# Redesigning a minibinder along a strand of a Lachnospiraceae amidohydrolase

A glutamine sits at the heart of this site, on a target strand flanked by helices and loops. In the starting model, a strand of the 91-residue minibinder ran alongside it, hydrogen-bonding to its backbone while nearby side chains gathered around it. The target is an amidohydrolase family protein from Lachnospiraceae, possibly just one domain of it.

Target sequence: MFWKICEIAAEVSLPLQCHTGMGQVIDTNILQLNNVIKNNPETKFVLLHCGFPWVDDLFSIVDGYPNLYPDLTWLPILSYTASKRVMHQLIEMSQIDKICWGCDTWTVEESYGSLLEFRFSLCSVLREKIEDGYLSVNNAKDIIDKILFDNAGKIYV

Starting binder: RLSKDRIRKALKLLRVIKAEFGDDDDDDPDPEAFDNEDFALALQVDMASLNTDNPKSVPIKVVLIPANGAGSSIAISISRAIEILERPLNS

Predicted complex (target, then binder):
Amino acid sequence: MFWKICEIAAEVSLPLQCHTGMGQVIDTNILQLNNVIKNNPETKFVLLHCGFPWVDDLFSIVDGYPNLYPDLTWLPILSYTASKRVMHQLIEMSQIDKICWGCDTWTVEESYGSLLEFRFSLCSVLREKIEDGYLSVNNAKDIIDKILFDNAGKIYV
Amino acid sequence: RLSKDRIRKALKLLRVIKAEFGDDDDDDPDPEAFDNEDFALALQVDMASLNTDNPKSVPIKVVLIPANGAGSSIAISISRAIEILERPLNS
């Protein structure tokens, strides 16, 4: 039955957003979706909340699946530390083009608040990487454009 | 932006989903208050609800995503999404 949903999403070219993790229900960690993602390569999987608190599951598979897209909209609100860790590691793993923001909000107030928290976390990560000499200022500006503006247009075409 | 052919195909498949899975419109926001003329679509499911053998207990939502990159999206019931998508075809 979940497989049928994946097939339908692929047939109409609609991304499939999945609420993952949140620590309240076992078996909601991202690795539980490994076989589904592997066997549905034409379905775009958007992983809401990055499997928080089990964010390491994301890092174990994100590079291996071109159809997997982490969504970070709520992650800074859930945990500032986790959001920065996920951002640092996705940048280091060259997964910037897959990062989504802007999904799973109910109101304009929620969207604006999540944007402010996300921008704060992202700017903090990029500042640290510039100070460490890992990124140039121009590299950081390109990353901001991708994450905040360009990626959603490519994923949700 | 969806073409009419894509809208018709999406409607057919959303009706299949509605017949087989749960559809819960209790908390739907007013989609007409959604201030965008152009939007993309996605399907949304809770991973936690997929540990059941009962498809009627698996709610599926449709997400409207602004095409202008504003970053605000809403998730609505399948019934409400069908209603919205039928408007361009019936006018």

That glutamine is the target's Q17. In each round, a script made substitutions in the best binder so far, called the reference. All structures, gains, losses and ties described here were computed, not measured.

## Round 1: L43W

Binder L43, on the first strand, rested against target A9 and made backbone hydrogen bonds with target P15 and Q17. With L43W, predicted affinity fell sharply, and the reference stayed. No reliable pose emerged. Tryptophan was probably too bulky for a position where the two backbones must lie close together.

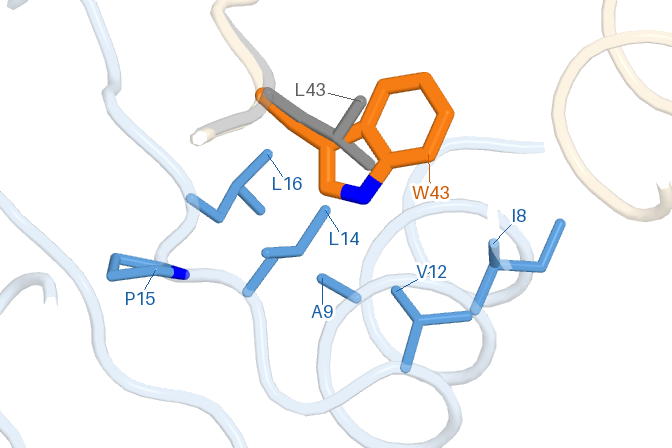
L43W near target A9, P15 and L16, with the old side chain in gray, the new one in orange and target residues in blue. Throughout, dashed lines are the polar contacts of just the one model drawn; some don't hold up in repeat predictions, and the text doesn't count them.

## Round 2: V45I and I74M

Binder V45 touched target F2, L16 and C18 and paired with the backbone of Q17 and H19, while binder I74 grazed target T105 and W106. For the binder carrying V45I and I74M, predicted association was on par with the reference, so neither was kept. I45 preserved the pairing and traded target C18 for I5, while M74 made no lasting contact. The hydrophobic patch apparently accepted either branched side chain.

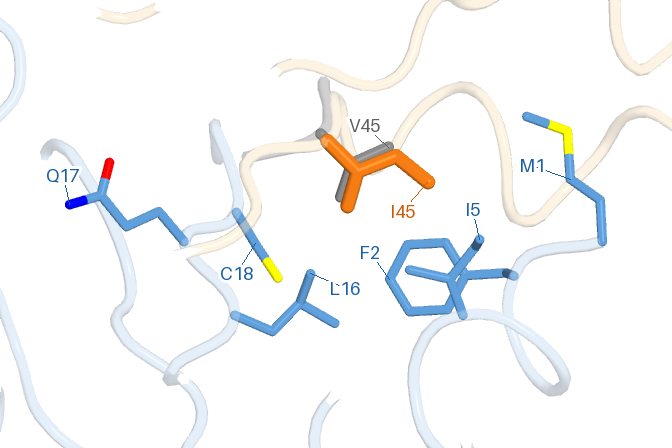
V45I among target F2, I5, L16 and C18.

## Round 3: E20A

Binder E20, on the first helix, formed a salt bridge with target K4. For the E20A variant, predicted affinity stayed level, and the reference was retained. Alanine lost the contact altogether, suggesting the bridge was worth little, as is common for charge pairs exposed to water.

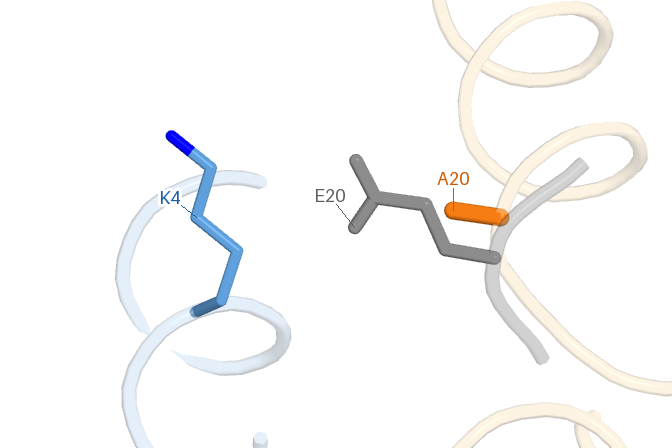
E20A beside target K4.

## Round 4: R6H

Binder R6, on the same helix, only brushed target V12, S13, L14 and V157. The R6H variant was predicted to be as good a binder as the reference and was not adopted. Histidine had no stable target contact, but there had seemingly been little to lose.

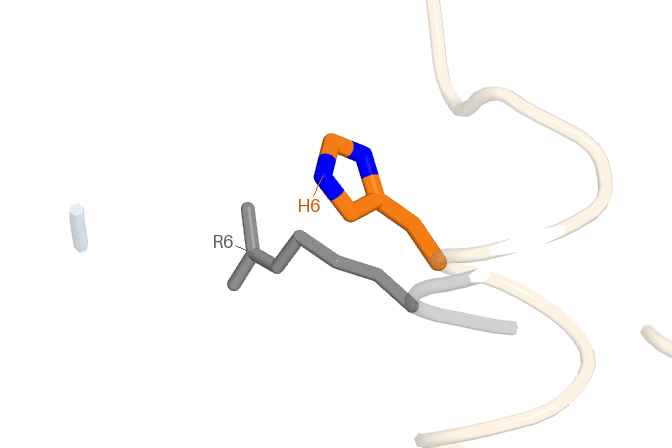
R6H with the old binder laid onto the new pose, where no target residue is close enough to be drawn.

## Round 5: L43Y

L43Y put tyrosine in place of the strand leucine that lay against target A9. Carrying it, the binder was predicted to bind worse than the reference, and leucine stayed. Y43 kept the backbone pairing and touched target I8, A9, V12 and L14. Together with the tryptophan result, this suggests that large rings fit poorly here, even when they reach more residues.

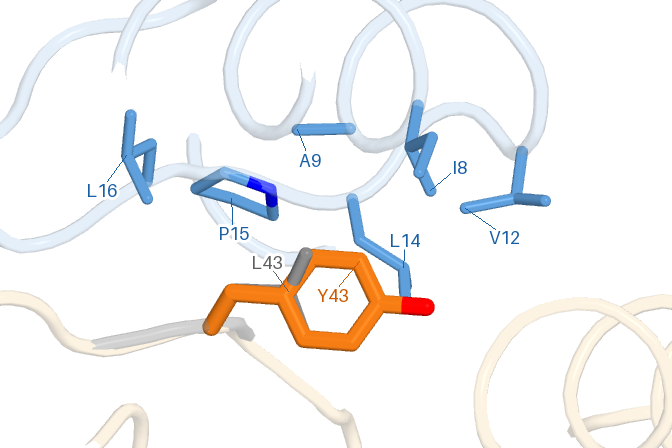
L43Y near target I8, A9, V12 and L14.

## Round 6: S73P

Binder S73, in a loop, hydrogen-bonded to the backbone of target G102 and D104, and through its own backbone to T105. With S73P, modelled affinity climbed, and the variant became the reference. Proline gave up those bonds and settled against target C103. Binder I65 also reached C103, and binder K9 met target V12. A stiffer loop and snug nonpolar contact may have outweighed polar bonds that competed with water.

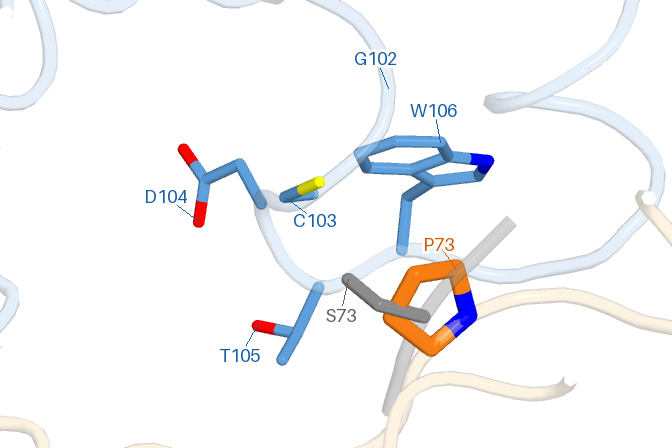
S73P beside the target loop from G102 to W106.

## Round 7: A42I and M47Y

Binder A42 nestled against target P15, Q17 and Y156. Binder M47 bonded to the backbone of target H19 and touched T20, T28, N29, Q32 and L33. With A42I and M47Y, predicted association was strongly disfavored relative to the reference, and both were dropped. The complex could not be modelled with confidence. Either larger side chain could have crowded the strand pairing, and the round cannot tell them apart.

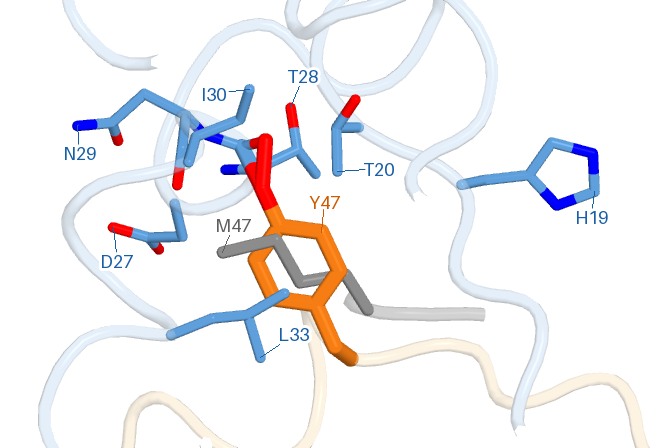
M47Y near target H19, T20, T28, N29 and L33.

## Round 8: A10I

Binder A10, on the first helix, scarcely reached target V12. For the A10I variant, computed affinity rose, making it the new reference. Isoleucine leaned on both V12 and L14 of the target, probably covering greasy surface that alanine was too short to bury. The gain came even though binder L43 lost touch with target L14, and binder Q44 with target L48.

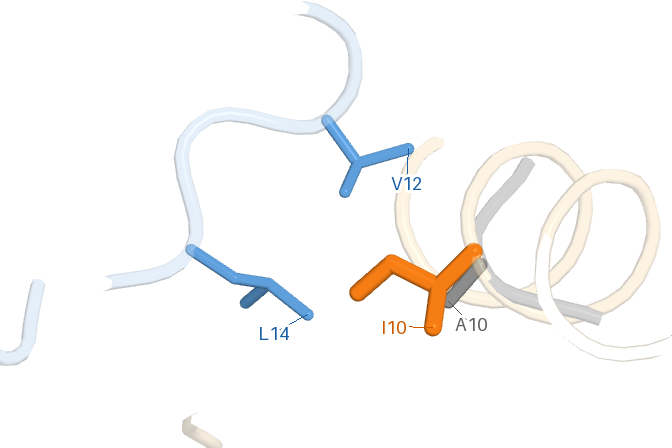
A10I beside target V12 and L14.

## Round 9: L50F

Binder L50, in the loop after the first strand, touched target F2. The L50F variant was predicted to bind just as well as the reference, which stayed in place. Phenylalanine kept F2 and extended to target C18, L33 and V36. There seemed to be room for a ring, though the contacts do not explain why it brought no benefit.

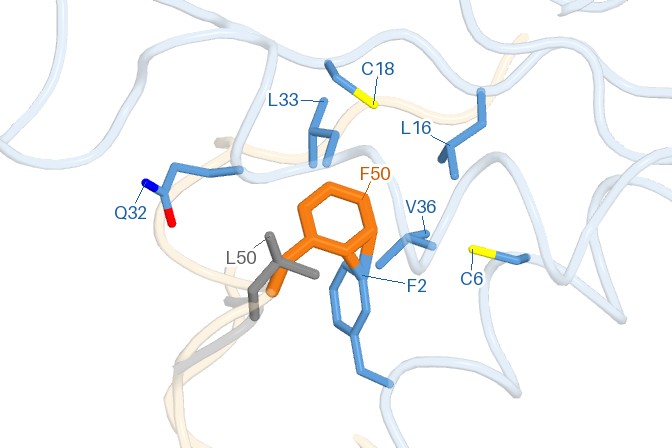
L50F among target F2, C18, L33 and V36.

## Round 10: I74V

Binder I74, on the third strand, made only glancing contact with target T105. Carrying I74V, the binder was predicted to bind like the reference and was set aside. Valine held no consistent contact, like methionine before it, so this position probably lay outside the working interface.

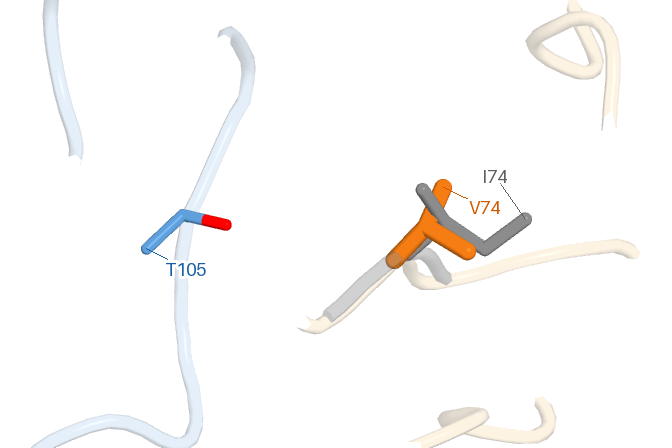
I74V near target T105.

## Round 11: R6Y

In the current reference, binder R6 hydrogen-bonded to the backbone of target V12, S13 and V157. With R6Y, predicted affinity was preserved, and the reference did not change. Tyrosine kept the bond to V12 and lay against that residue, while binder I10 lost target L14. Arginine's other bonds appeared dispensable.

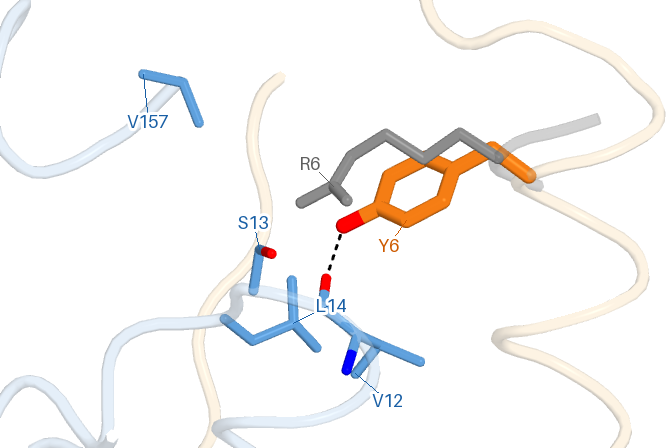
R6Y near target V12, S13, L14 and V157.

## Round 12: R6H

R6H was tried again, now replacing an arginine that bonded to the backbone of target V12, S13 and V157. Predicted association was on par with the reference, so arginine remained. Histidine bonded only to V12. Every substitution tried here had tied, pointing to a tolerant edge position.

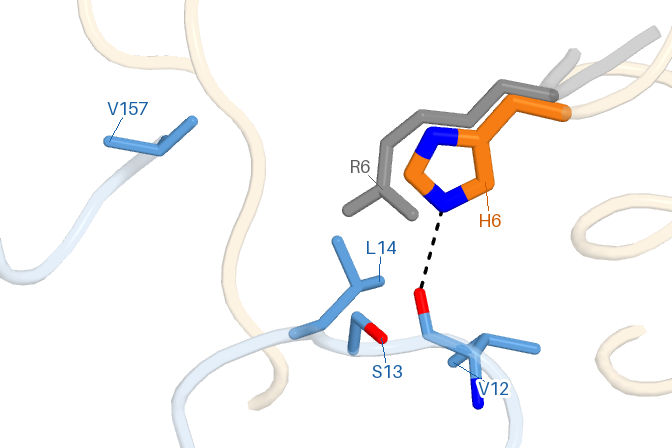
R6H near target V12, S13, L14 and V157.

## Round 13: Q44F

Binder Q44, in the middle of the paired strand, hydrogen-bonded to target Q17 and touched H19. For the Q44F variant, modelled affinity stayed level, and the substitution was not kept. Phenylalanine left Q17 and lay against target H19 and L48, perhaps repaying the lost bond with buried surface.

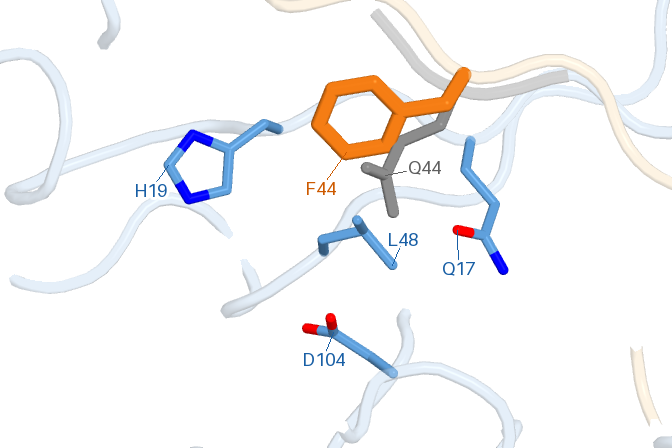
Q44F among target Q17, H19, L48 and D104.

## Round 14: I60S

Binder I60, in a loop, sat against target I5. The I60S variant was predicted to be a worse binder than the reference and was discarded. Serine made no persistent contact, and the binder's first helix lost contacts with target E11 and L14, although others formed along the strand. A small polar side chain probably left the hydrophobic I5 poorly covered.

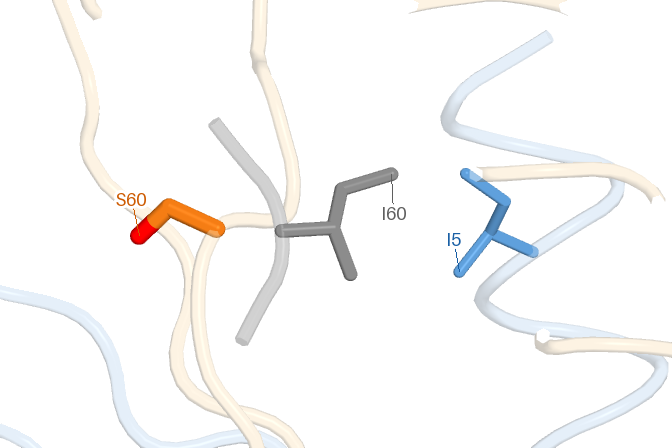
I60S beside target I5.

## Round 15: V63T and A67R

Binder V63, on the second strand, just skimmed target Q17 and C103, and binder A67 had no regular partner. Carrying V63T and A67R, the binder was predicted to bind better and became the reference. T63 pressed against target Q17 and hydrogen-bonded to it, while R67 only grazed target Y156 and V157. Threonine adds a hydroxyl to a valine-like shape, a plausible match for glutamine's amide, but neither substitution was tested alone.

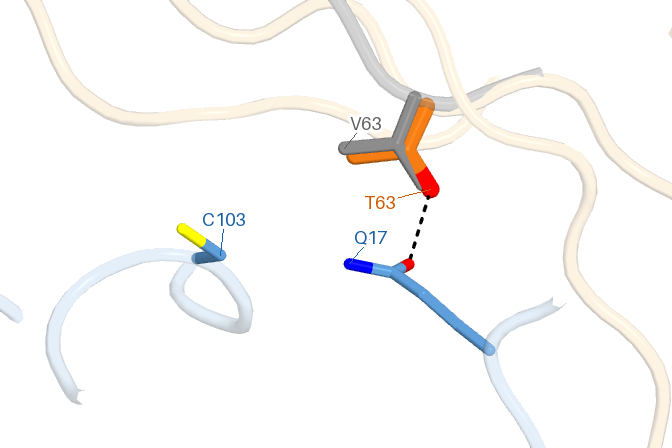
V63T near target Q17 and C103.

## Round 16: M47V and L50V

Binder M47 paired with the backbone of target H19 and touched T20, T28, N29 and L33, while binder L50 contacted target F2, Q32 and L33. With M47V and L50V, predicted affinity held steady, and the reference stood. V47 kept the backbone bond and most of its neighbors, and V50 still reached F2 and L33. The shorter side chains apparently preserved the contacts that mattered.

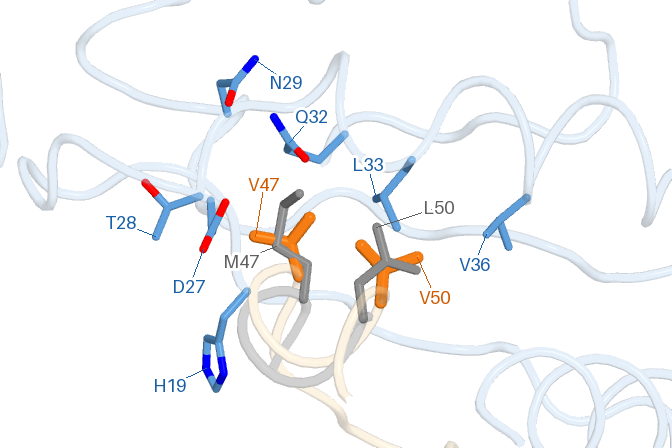
M47V and L50V near target H19, T28, Q32 and L33.

## Round 17: L50V and T63V

Binder L50 touched target F2, Q32 and L33, and binder T63 held its hydrogen bond to target Q17. With L50V and T63V, predicted association was disfavored relative to the reference, and neither was carried forward. V50 touched only F2, and V63 left Q17 for target T105. Since L50V had been tolerated in the previous round, the lost hydroxyl is the likelier cause, though L50V had a different partner then.

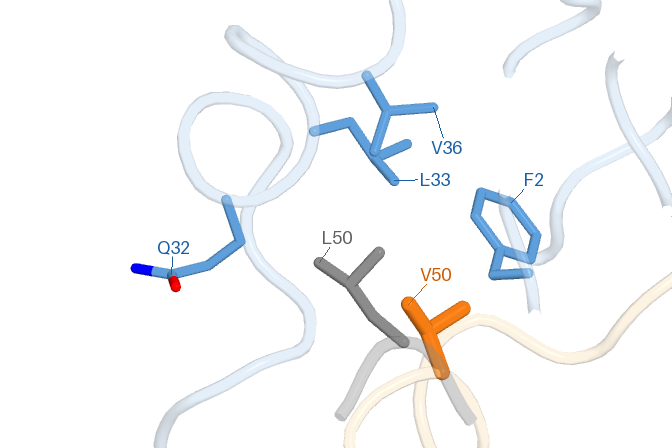
L50V near target F2, Q32, L33 and V36.

## Round 18: L13Q

Binder L13, on the first helix, lay across target I8, E11 and V12. For the L13Q variant, predicted affinity stayed level, so leucine was retained. Glutamine still touched I8 and V12, although binder I10 lost V12. Its methylene groups may have supplied enough nonpolar surface.

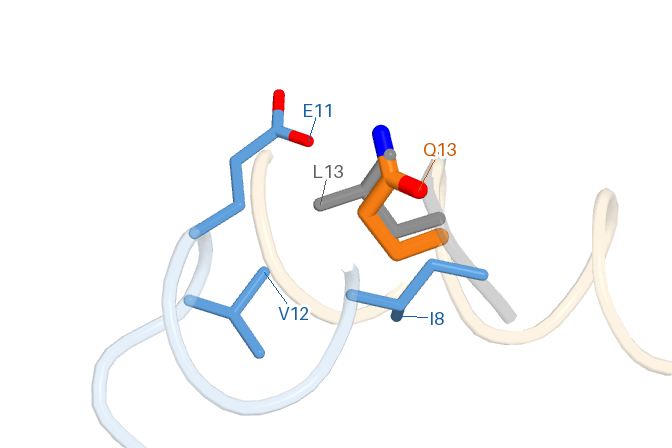
L13Q beside target I8, E11 and V12.

## The resulting design

The best design was the one from round 15, carrying A10I, V63T, A67R and S73P. It was predicted to bind far better than the starting design, with a confidently modelled interface.

Final binder: RLSKDRIRKILKLLRVIKAEFGDDDDDDPDPEAFDNEDFALALQVDMASLNTDNPKSVPIKVTLIPRNGAGSPIAISISRAIEILERPLNS

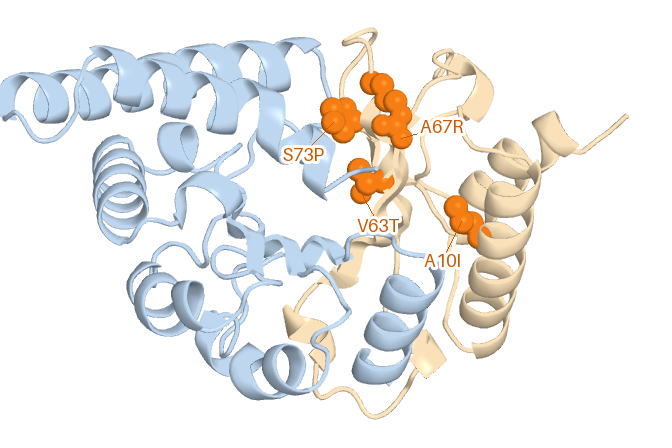
The whole final complex, with the target in pale blue, the binder in pale orange and side chains that differ from the start as orange spheres.

## What this target wants

The predictions favor a binder strand that pairs with the target backbone at P15, Q17 and H19, using binder positions 43, 45 and 47. They favor leucine over large aromatics at 43, and accept valine or isoleucine at 45. Position 44 tolerated both glutamine and phenylalanine. Enlarging 42 and 47 together is best avoided, although which one caused the trouble is unresolved.

Around that strand, the models favor hydrophobic cover: isoleucine at binder position 10 against target V12 and L14, isoleucine rather than serine at 60 against target I5, and proline at 73 beside target C103. Target Q17 appears to prefer a small hydrogen-bonding partner such as threonine at binder position 63, with the caveat that this substitution was never isolated.

Little predicted affinity hinged on the substitutions tried at binder positions 6, 13, 20 and 74, or on a larger ring at 50. Extra contacts alone were a poor guide. The predictions favor side chains that match the local chemistry and leave the paired strands undisturbed.